Side-chain substitutions in a minibinder against DNA polymerase III subunit theta

The target was DNA polymerase III subunit theta from Enterobacterales, with the sequence: MSHNIAARSKEERDKVNVDLAASGVAYKERLNMPVIAFEVQNQQPTHLQEYFVERLQFYRSVSAKYPKGADPIYAKKEDSK

The starting design was an 83-residue minibinder: SLREKALRLLDIAAEDGGMSEEMFEYLREIIEEAKSDEKLMMVAMILVGEYEDEIEERRGEEGVKEAYSIADELMKEYLALNQ

Co-folded model of the target and the binder:
Amino acid sequence: MSHNIAARSKEERDKVNVDLAASGVAYKERLNMPVIAFEVQNQQPTHLQEYFVERLQFYRSVSAKYPKGADPIYAKKEDSK
Amino acid sequence: SLREKALRLLDIAAEDGGMSEEMFEYLREIIEEAKSDEKLMMVAMILVGEYEDEIEERRGEEGVKEAYSIADELMKEYLALNQ
């Protein structure tokens, strides 16, 4: 039998690190900061790269809910008045 | 401050055990040890995005609006500090 609290904690930390990477990409894209999503994806552990892609799509949708007025590139184009 | 707003979001997301003890401690550590305002924004995005449903269940639509309002204030403060 085994009980491995460290392994469980490590798994949660690994996923949070992927979430941080994905949210960072979406955030930088939102602010037009330099980032290449595919390069960040390739830096993730192989077994978590699919998870990264799913989280990136998710955080892209979350970043769209942030105030568009804080990004003058997007806010003025949508409110053409 | 950005750190204070991120900690407030963490408290809202973690309310009533919606977040595991290990996740709460790890995210709090990340927020408190962050050396960049960018990391605080990244964590805020995780908290609002990942825990929106839990916040709505506990605090209703008003809680979700509060969470996004805190994130909005965090973004505005970040942009003002990092122009």

The site was largely helical. Target V16, L20, Y27 and L31 offered nonpolar surface, interspersed with the small S23 and G24 and the charged R13, D19 and K28, while R55, Y59, K65 and Y66 came from further along the chain. Binder helix 3 lay across the middle of the site, with helix 2 towards target R13 and helix 4 towards target Y66.

Every structure and binding effect described here was predicted by computation, and none was measured. Each variant was made from, and compared with, the best design up to that point, termed the template.

1. When M41->F, M42->V and E50->Y were introduced into the binder, binding was predicted to weaken. In the starting design, binder M41 had rested on target Y27, M42 had contacted target L20, S23 and G24, and E50 had formed a salt bridge with target R55. The variant could not be placed reliably, so its contacts offered no explanation. The starting design remained the template.

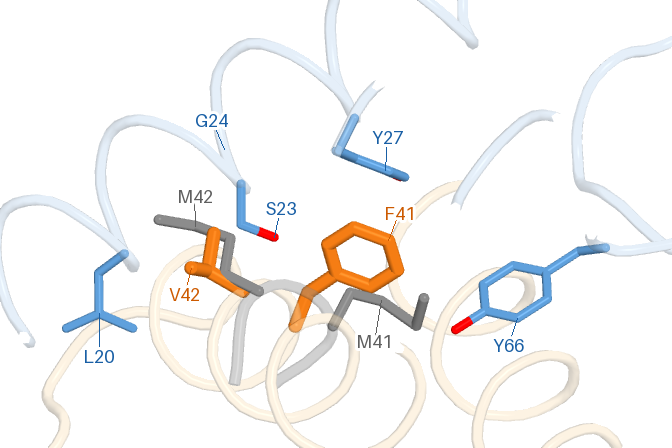
Binder M42->V and M41->F beside target L20, S23, G24 and Y27, with old side chains in gray, new ones in orange and target residues in blue. Only one of the repeated predictions is pictured each time, with dashes for its possible hydrogen bonds; the discussion ignores those that don't recur across predictions.

2. The computed effect of M45->F, I46->Y and E52->G on binding was positive. Binder Y46 presented an aromatic ring to the isoleucine's partners, target D19, L20 and Y59. Binder F45 kept target Y27 but lost S23 and Y59, and G52 gave up a salt bridge to target K65. The broader side chain at 46 may have covered its patch better, although no mutation was isolated. This variant became the template.

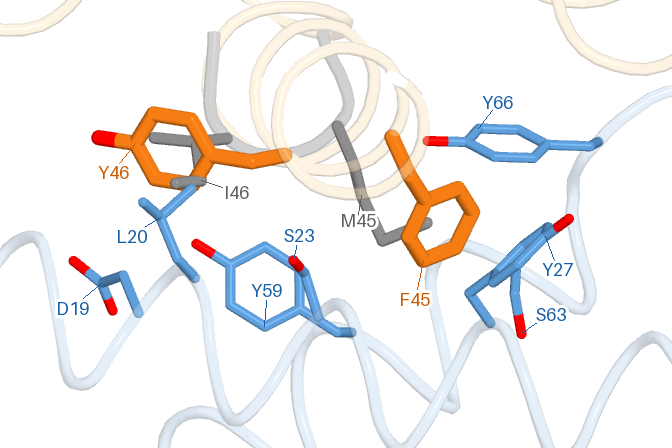
Binder M45->F and I46->Y with target D19, L20, S23, Y27 and Y59.

3. The combination of E50->Y, M75->Y and Y78->I was predicted to be affinity-reducing. Binder E50, though near the like charge of target D19, had made a salt bridge to target R55 and a hydrogen bond to Y59; tyrosine simply lay against Y59. Binder position 75 exchanged target Y27 for L31 and I73, while 78 had no stable partner before or after. The lost polar bonds plausibly contributed, and the template was retained.

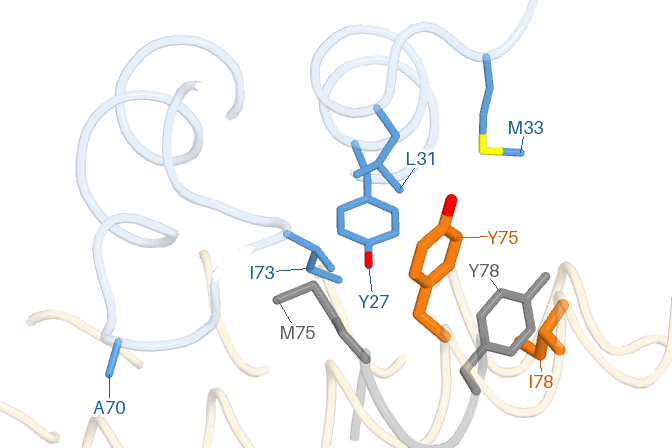
Binder M75->Y and Y78->I with target Y27, L31, M33 and I73.

4. Given F45->Y, Y68->I and L79->W, the binder was expected to bind about as well as before. Binder Y45 added target S23 and Y66 to its contact with Y27, I68 preserved the contact with target Y66, and W79 reached target L31 and M33, where leucine had made no lasting contact. The extra aromatic packing brought no evident net benefit, and none of the mutations was kept.

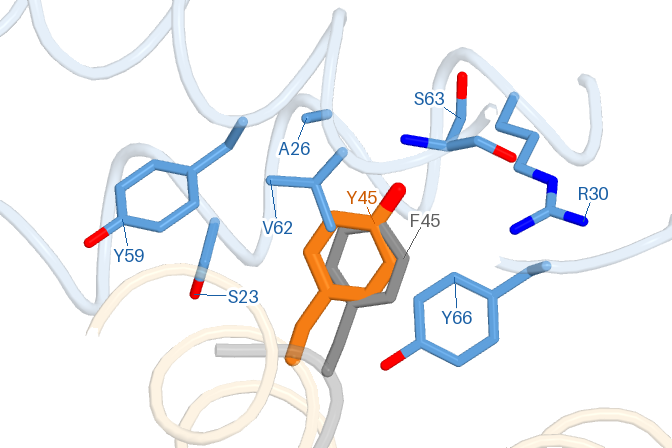
Binder F45->Y with target S23, Y59, V62 and Y66.

5. With L27->H, E38->W and E50->I introduced, modelled binding weakened greatly. Binder H27 pressed more closely on target V16. Binder W38 lay against target K28 and M33 but lost the salt bridge to K28, and I50 touched target Y59 without the glutamate's bonds to R55 and Y59. The added packing apparently failed to repay these losses, and the template stood.

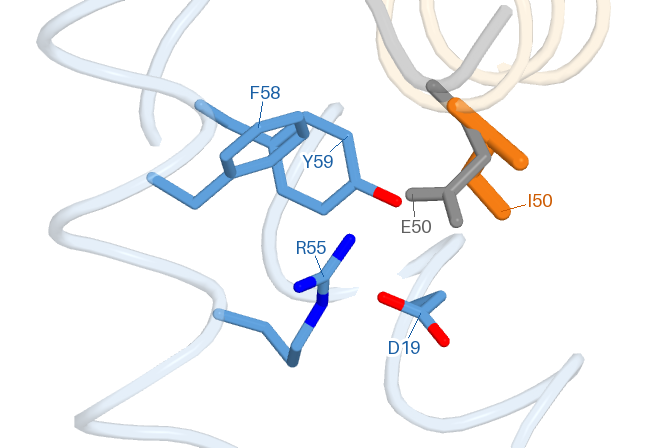
Binder E50->I with target D19, R55, F58 and Y59.

6. The predicted effect of V43->A on binding was roughly neutral. The valine, in binder helix 3, had leaned on target L20, which alanine only grazed. That contact seemed dispensable, perhaps because binder Y46 also covered the same leucine. The template kept its valine.

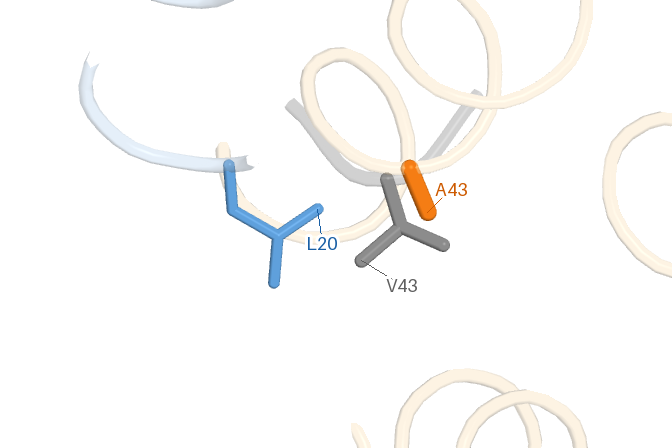
Binder V43->A with target L20.

7. On its own, E50->Y was computed to be strongly affinity-reducing. It removed the binder carboxylate that had paired with target R55 and accepted a hydrogen bond from target Y59, and no dependable binding arrangement emerged. In this template, therefore, the glutamate's polar bonds appeared to outweigh any repulsion from target D19. The mutation was not adopted.

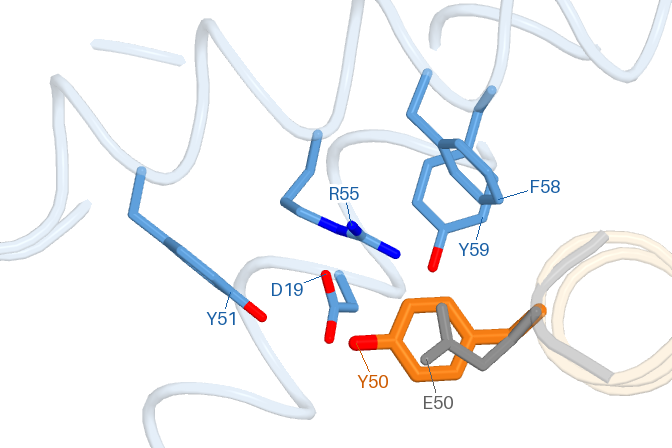
Binder E50->Y, laid onto the template's pose, with target D19, R55 and Y59.

8. Given E29->Q, M41->V and G49->T, the binder was expected to bind far worse. Neither binder E29 nor M41 had held a consistent target contact, whereas G49 had lightly touched target F58, V62 and Y66. A branched threonine might have crowded that close approach of helix 3, but the variant's placement was uncertain and the mutations were not separated. All three were discarded.

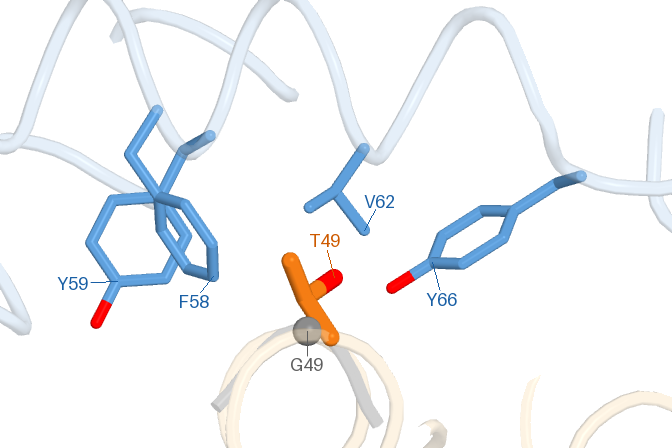
Binder G49->T, laid onto the template's pose, with target F58, Y59, V62 and Y66.

9. When M41->L, F45->M and Y68->I were introduced, predicted binding stayed about the same. Binder L41 only brushed target L31, while M45 and I68 retained the partners of the aromatic residues they replaced, target Y27 and Y66 respectively. The hydrophobic contacts were thus largely conserved, although opposing effects could have cancelled. The template was unchanged.

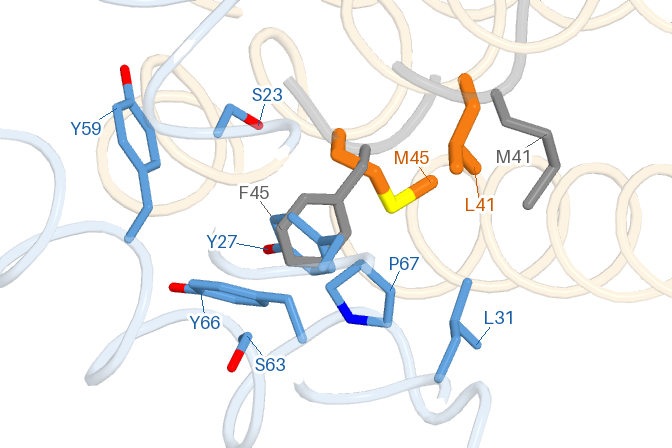
Binder F45->M and M41->L with target S23, Y27, L31 and Y66.

10. The modelled effect of F45->M alone on binding was positive. Both binder side chains lay against target Y27, so the contacts did not explain the difference; flexible methionine may have fitted more easily than a rigid ring. This reversion became the template, leaving I46->Y and E52->G jointly responsible for the predicted gain over the start.

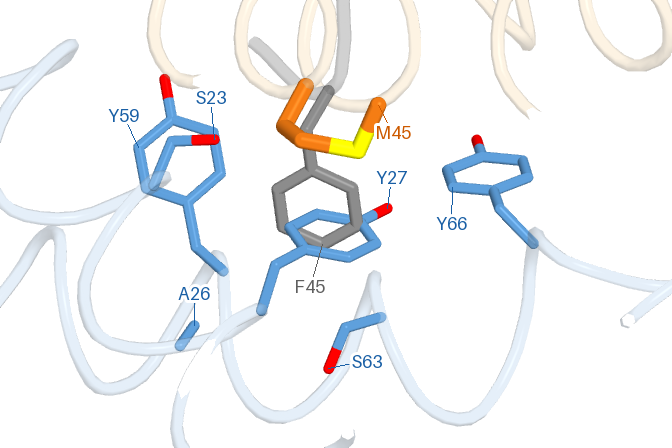
Binder F45->M with target S23, Y27, Y59 and Y66.

11. The mutation Y46->R was predicted to be strongly affinity-reducing. The binder tyrosine had covered target D19, L20 and Y59, and with arginine the complex had no trustworthy geometry. Although arginine could in principle pair with target D19, the result suggested that this partly nonpolar patch needed an uncharged packing surface. Tyrosine was retained.

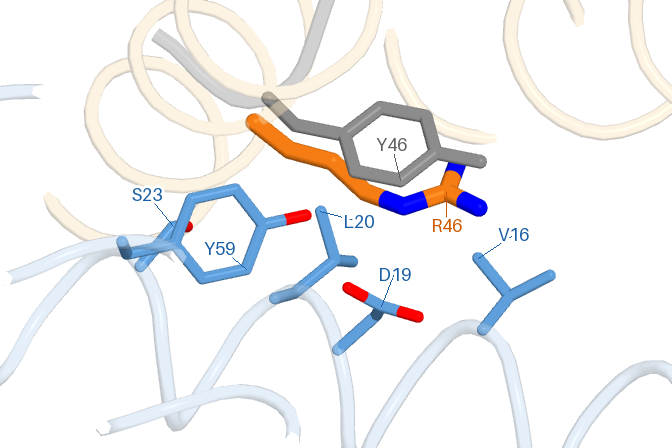
Binder Y46->R with target V16, D19, L20 and Y59.

12. Given E38->L, Y46->F and E50->Y, the binder was expected to bind better. It shifted on the target, and binder F46 contacted target V16, D19 and L20, leaving Y59. Binder Y50 gave up the bonds to target R55 and Y59 to settle on V16 and D19, while L38 traded a salt bridge with target K28 for nonpolar contact with M33. Since E50->Y alone had been strongly unfavorable, its value seemingly depended on its surroundings, perhaps on the shift or the loss of the hydroxyl at 46. All three mutations entered the template.

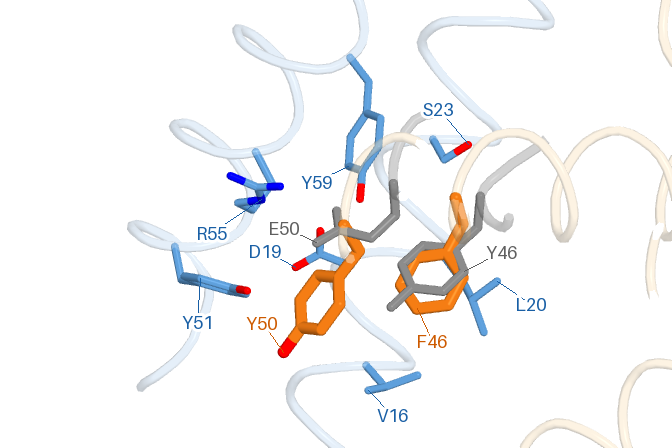
Binder Y46->F and E50->Y with target V16, D19, L20, R55 and Y59.

13. With M45->F, F46->L and D72->E introduced, computed binding weakened sharply. Binder D72 had formed a salt bridge with target K65 and a hydrogen bond with Y66, whereas the longer glutamate kept only a faint contact with Y66, suggesting that reach mattered as well as charge. Binder L46 retained its partners with a smaller side chain, and F45, disfavored earlier, met target Y27 and V62. Any of these could have contributed, and none was kept.

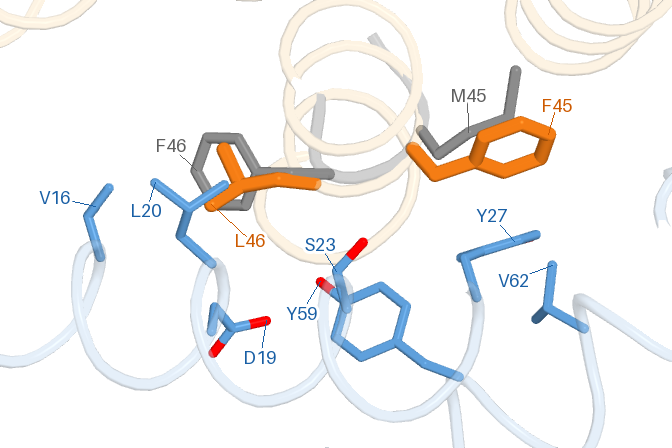
Binder F46->L and M45->F with target V16, D19, L20, Y27 and V62.

14. The predicted effect of A71->M on binding was strongly negative. The alanine in binder helix 4 had just reached target Y66, but methionine found no stable partner. The binder moved, losing the salt bridge from its D72 to target K65, the hydrogen bond from its E22 to target S9 and the packing of its M23 on target E12. Added bulk may have disturbed how the helices sat, and the template kept alanine.

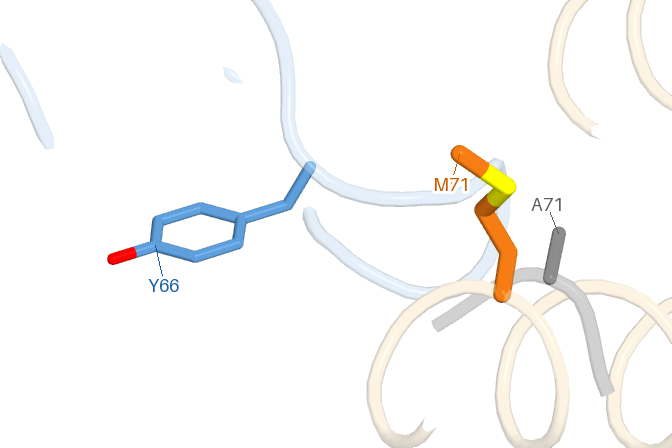
Binder A71->M with target Y66.

15. Together, M42->V, V43->G and Y68->E were computed to be affinity-enhancing. Binder V42 kept the backbone hydrogen bond to target S23 and the contact with G24, and now also packed against S23. Binder G43 largely released target L20, and E68 marginally approached target K65, where tyrosine had lacked a regular partner. Compact valine may have suited the small target residues, but it was never tested alone and had also appeared in the unfavorable variant 1. This design became the template.

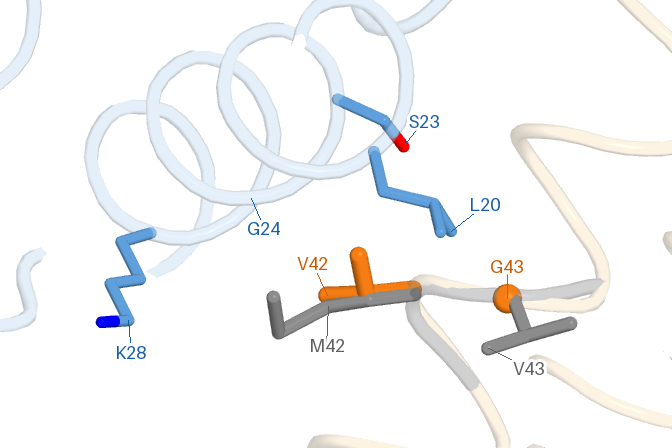
Binder M42->V and V43->G with target L20, S23, G24 and K28.

16. Given Y26->E, F46->V and Y78->A, the binder was expected to bind worse. Binder E26 gained a salt bridge to target R13 but lost the ring's packing on R13 and N17 and its hydrogen bond to N17. Binder V46 no longer reached target V16, nor A78 target L31. New polar contacts apparently did not compensate for the missing aromatic surfaces, and the variant was set aside.

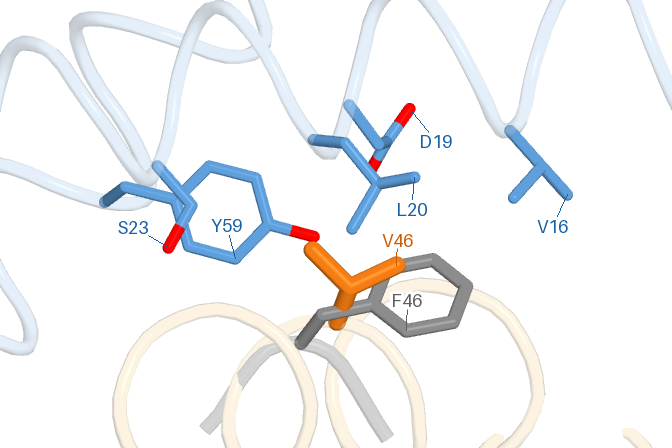
Binder F46->V with target V16, D19 and L20.

17. When A71->M was introduced into the updated template, binding was again predicted to weaken greatly. This time the methionine did rest on target Y66, and binder L38 and V42 gained contact with target Y27. These contacts did not account for the loss, but the repeated result suggested that position 71 needed a small residue, possibly for the binder's own packing. Alanine stayed.

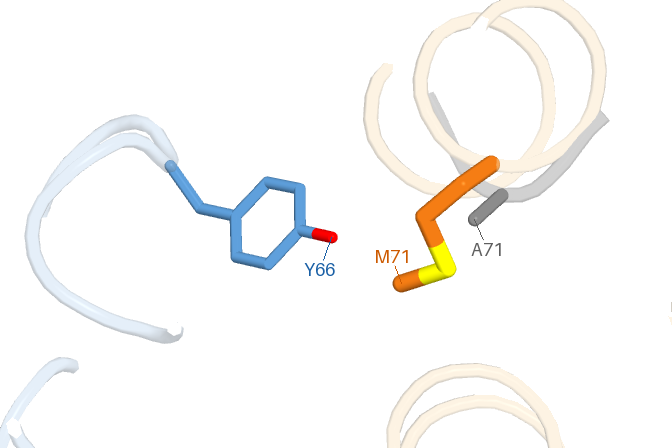
Binder A71->M beside target Y66.

18. The modelled effect of I30->L, V42->L and F46->D on binding was strongly negative. Binder I30 had only skimmed target L20, V42 had fitted against target S23 and G24, and F46 had covered target V16, D19 and L20. The variant could not be positioned with confidence. Aspartate at 46 was a plausible cause, since it would replace a hydrophobic ring with a negative charge beside target D19, but it was not isolated. The template was retained.

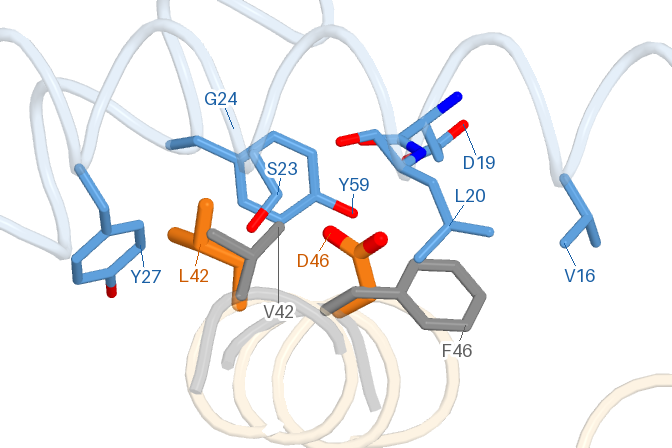
Binder F46->D and V42->L, laid onto the template's pose, with target V16, D19, L20, S23 and G24.

The best design overall was variant 15, which had a confidently modelled interface and was predicted to bind far better than the start. Relative to the start it carried E38->L, M42->V, V43->G, I46->F, E50->Y, E52->G and Y68->E, giving the sequence: SLREKALRLLDIAAEDGGMSEEMFEYLREIIEEAKSDLKLMVGAMFLVGYYGDEIEERRGEEGVKEAESIADELMKEYLALNQ

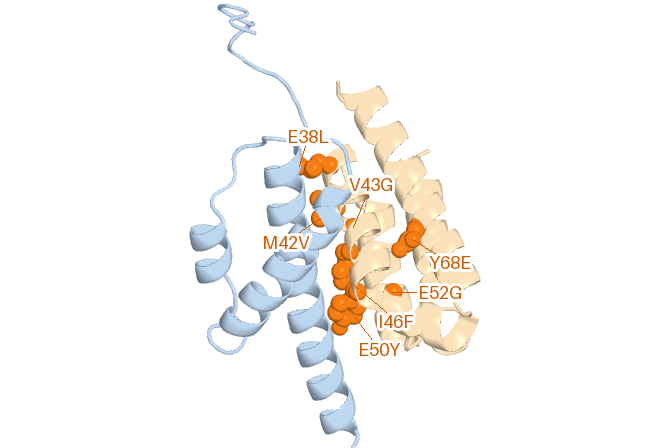
The whole final complex, with the target in pale blue, the binder in pale orange and the side chains that differ from the start as orange spheres.

The predictions favored a largely hydrophobic face on binder helix 3: aromatic F46 and Y50 over target V16 and D19, with F46 also covering L20; compact V42 against target S23 and G24; flexible M41 and M45 on target Y27; and L38 beside target K28 and M33. Tyrosine at 50 was favored only in company with F46 and L38; in earlier templates, a glutamate paired with target R55 was preferred. On one flank, binder E22, M23 and Y26 supplied polar bonds and packing along target S9 to N17. On the other, the short acidic D72 bonded to target K65 and Y66, while binder M75 and Y78 covered target Y27, Y66 and L31.

The predictions disfavored charge at binder position 46, phenylalanine in place of methionine at 45, and the bulk of methionine at 71. Less certainly, because these mutations came in combinations, they also argued against shrinking 46, enlarging G49, lengthening D72 or removing the rings at 26 and 78.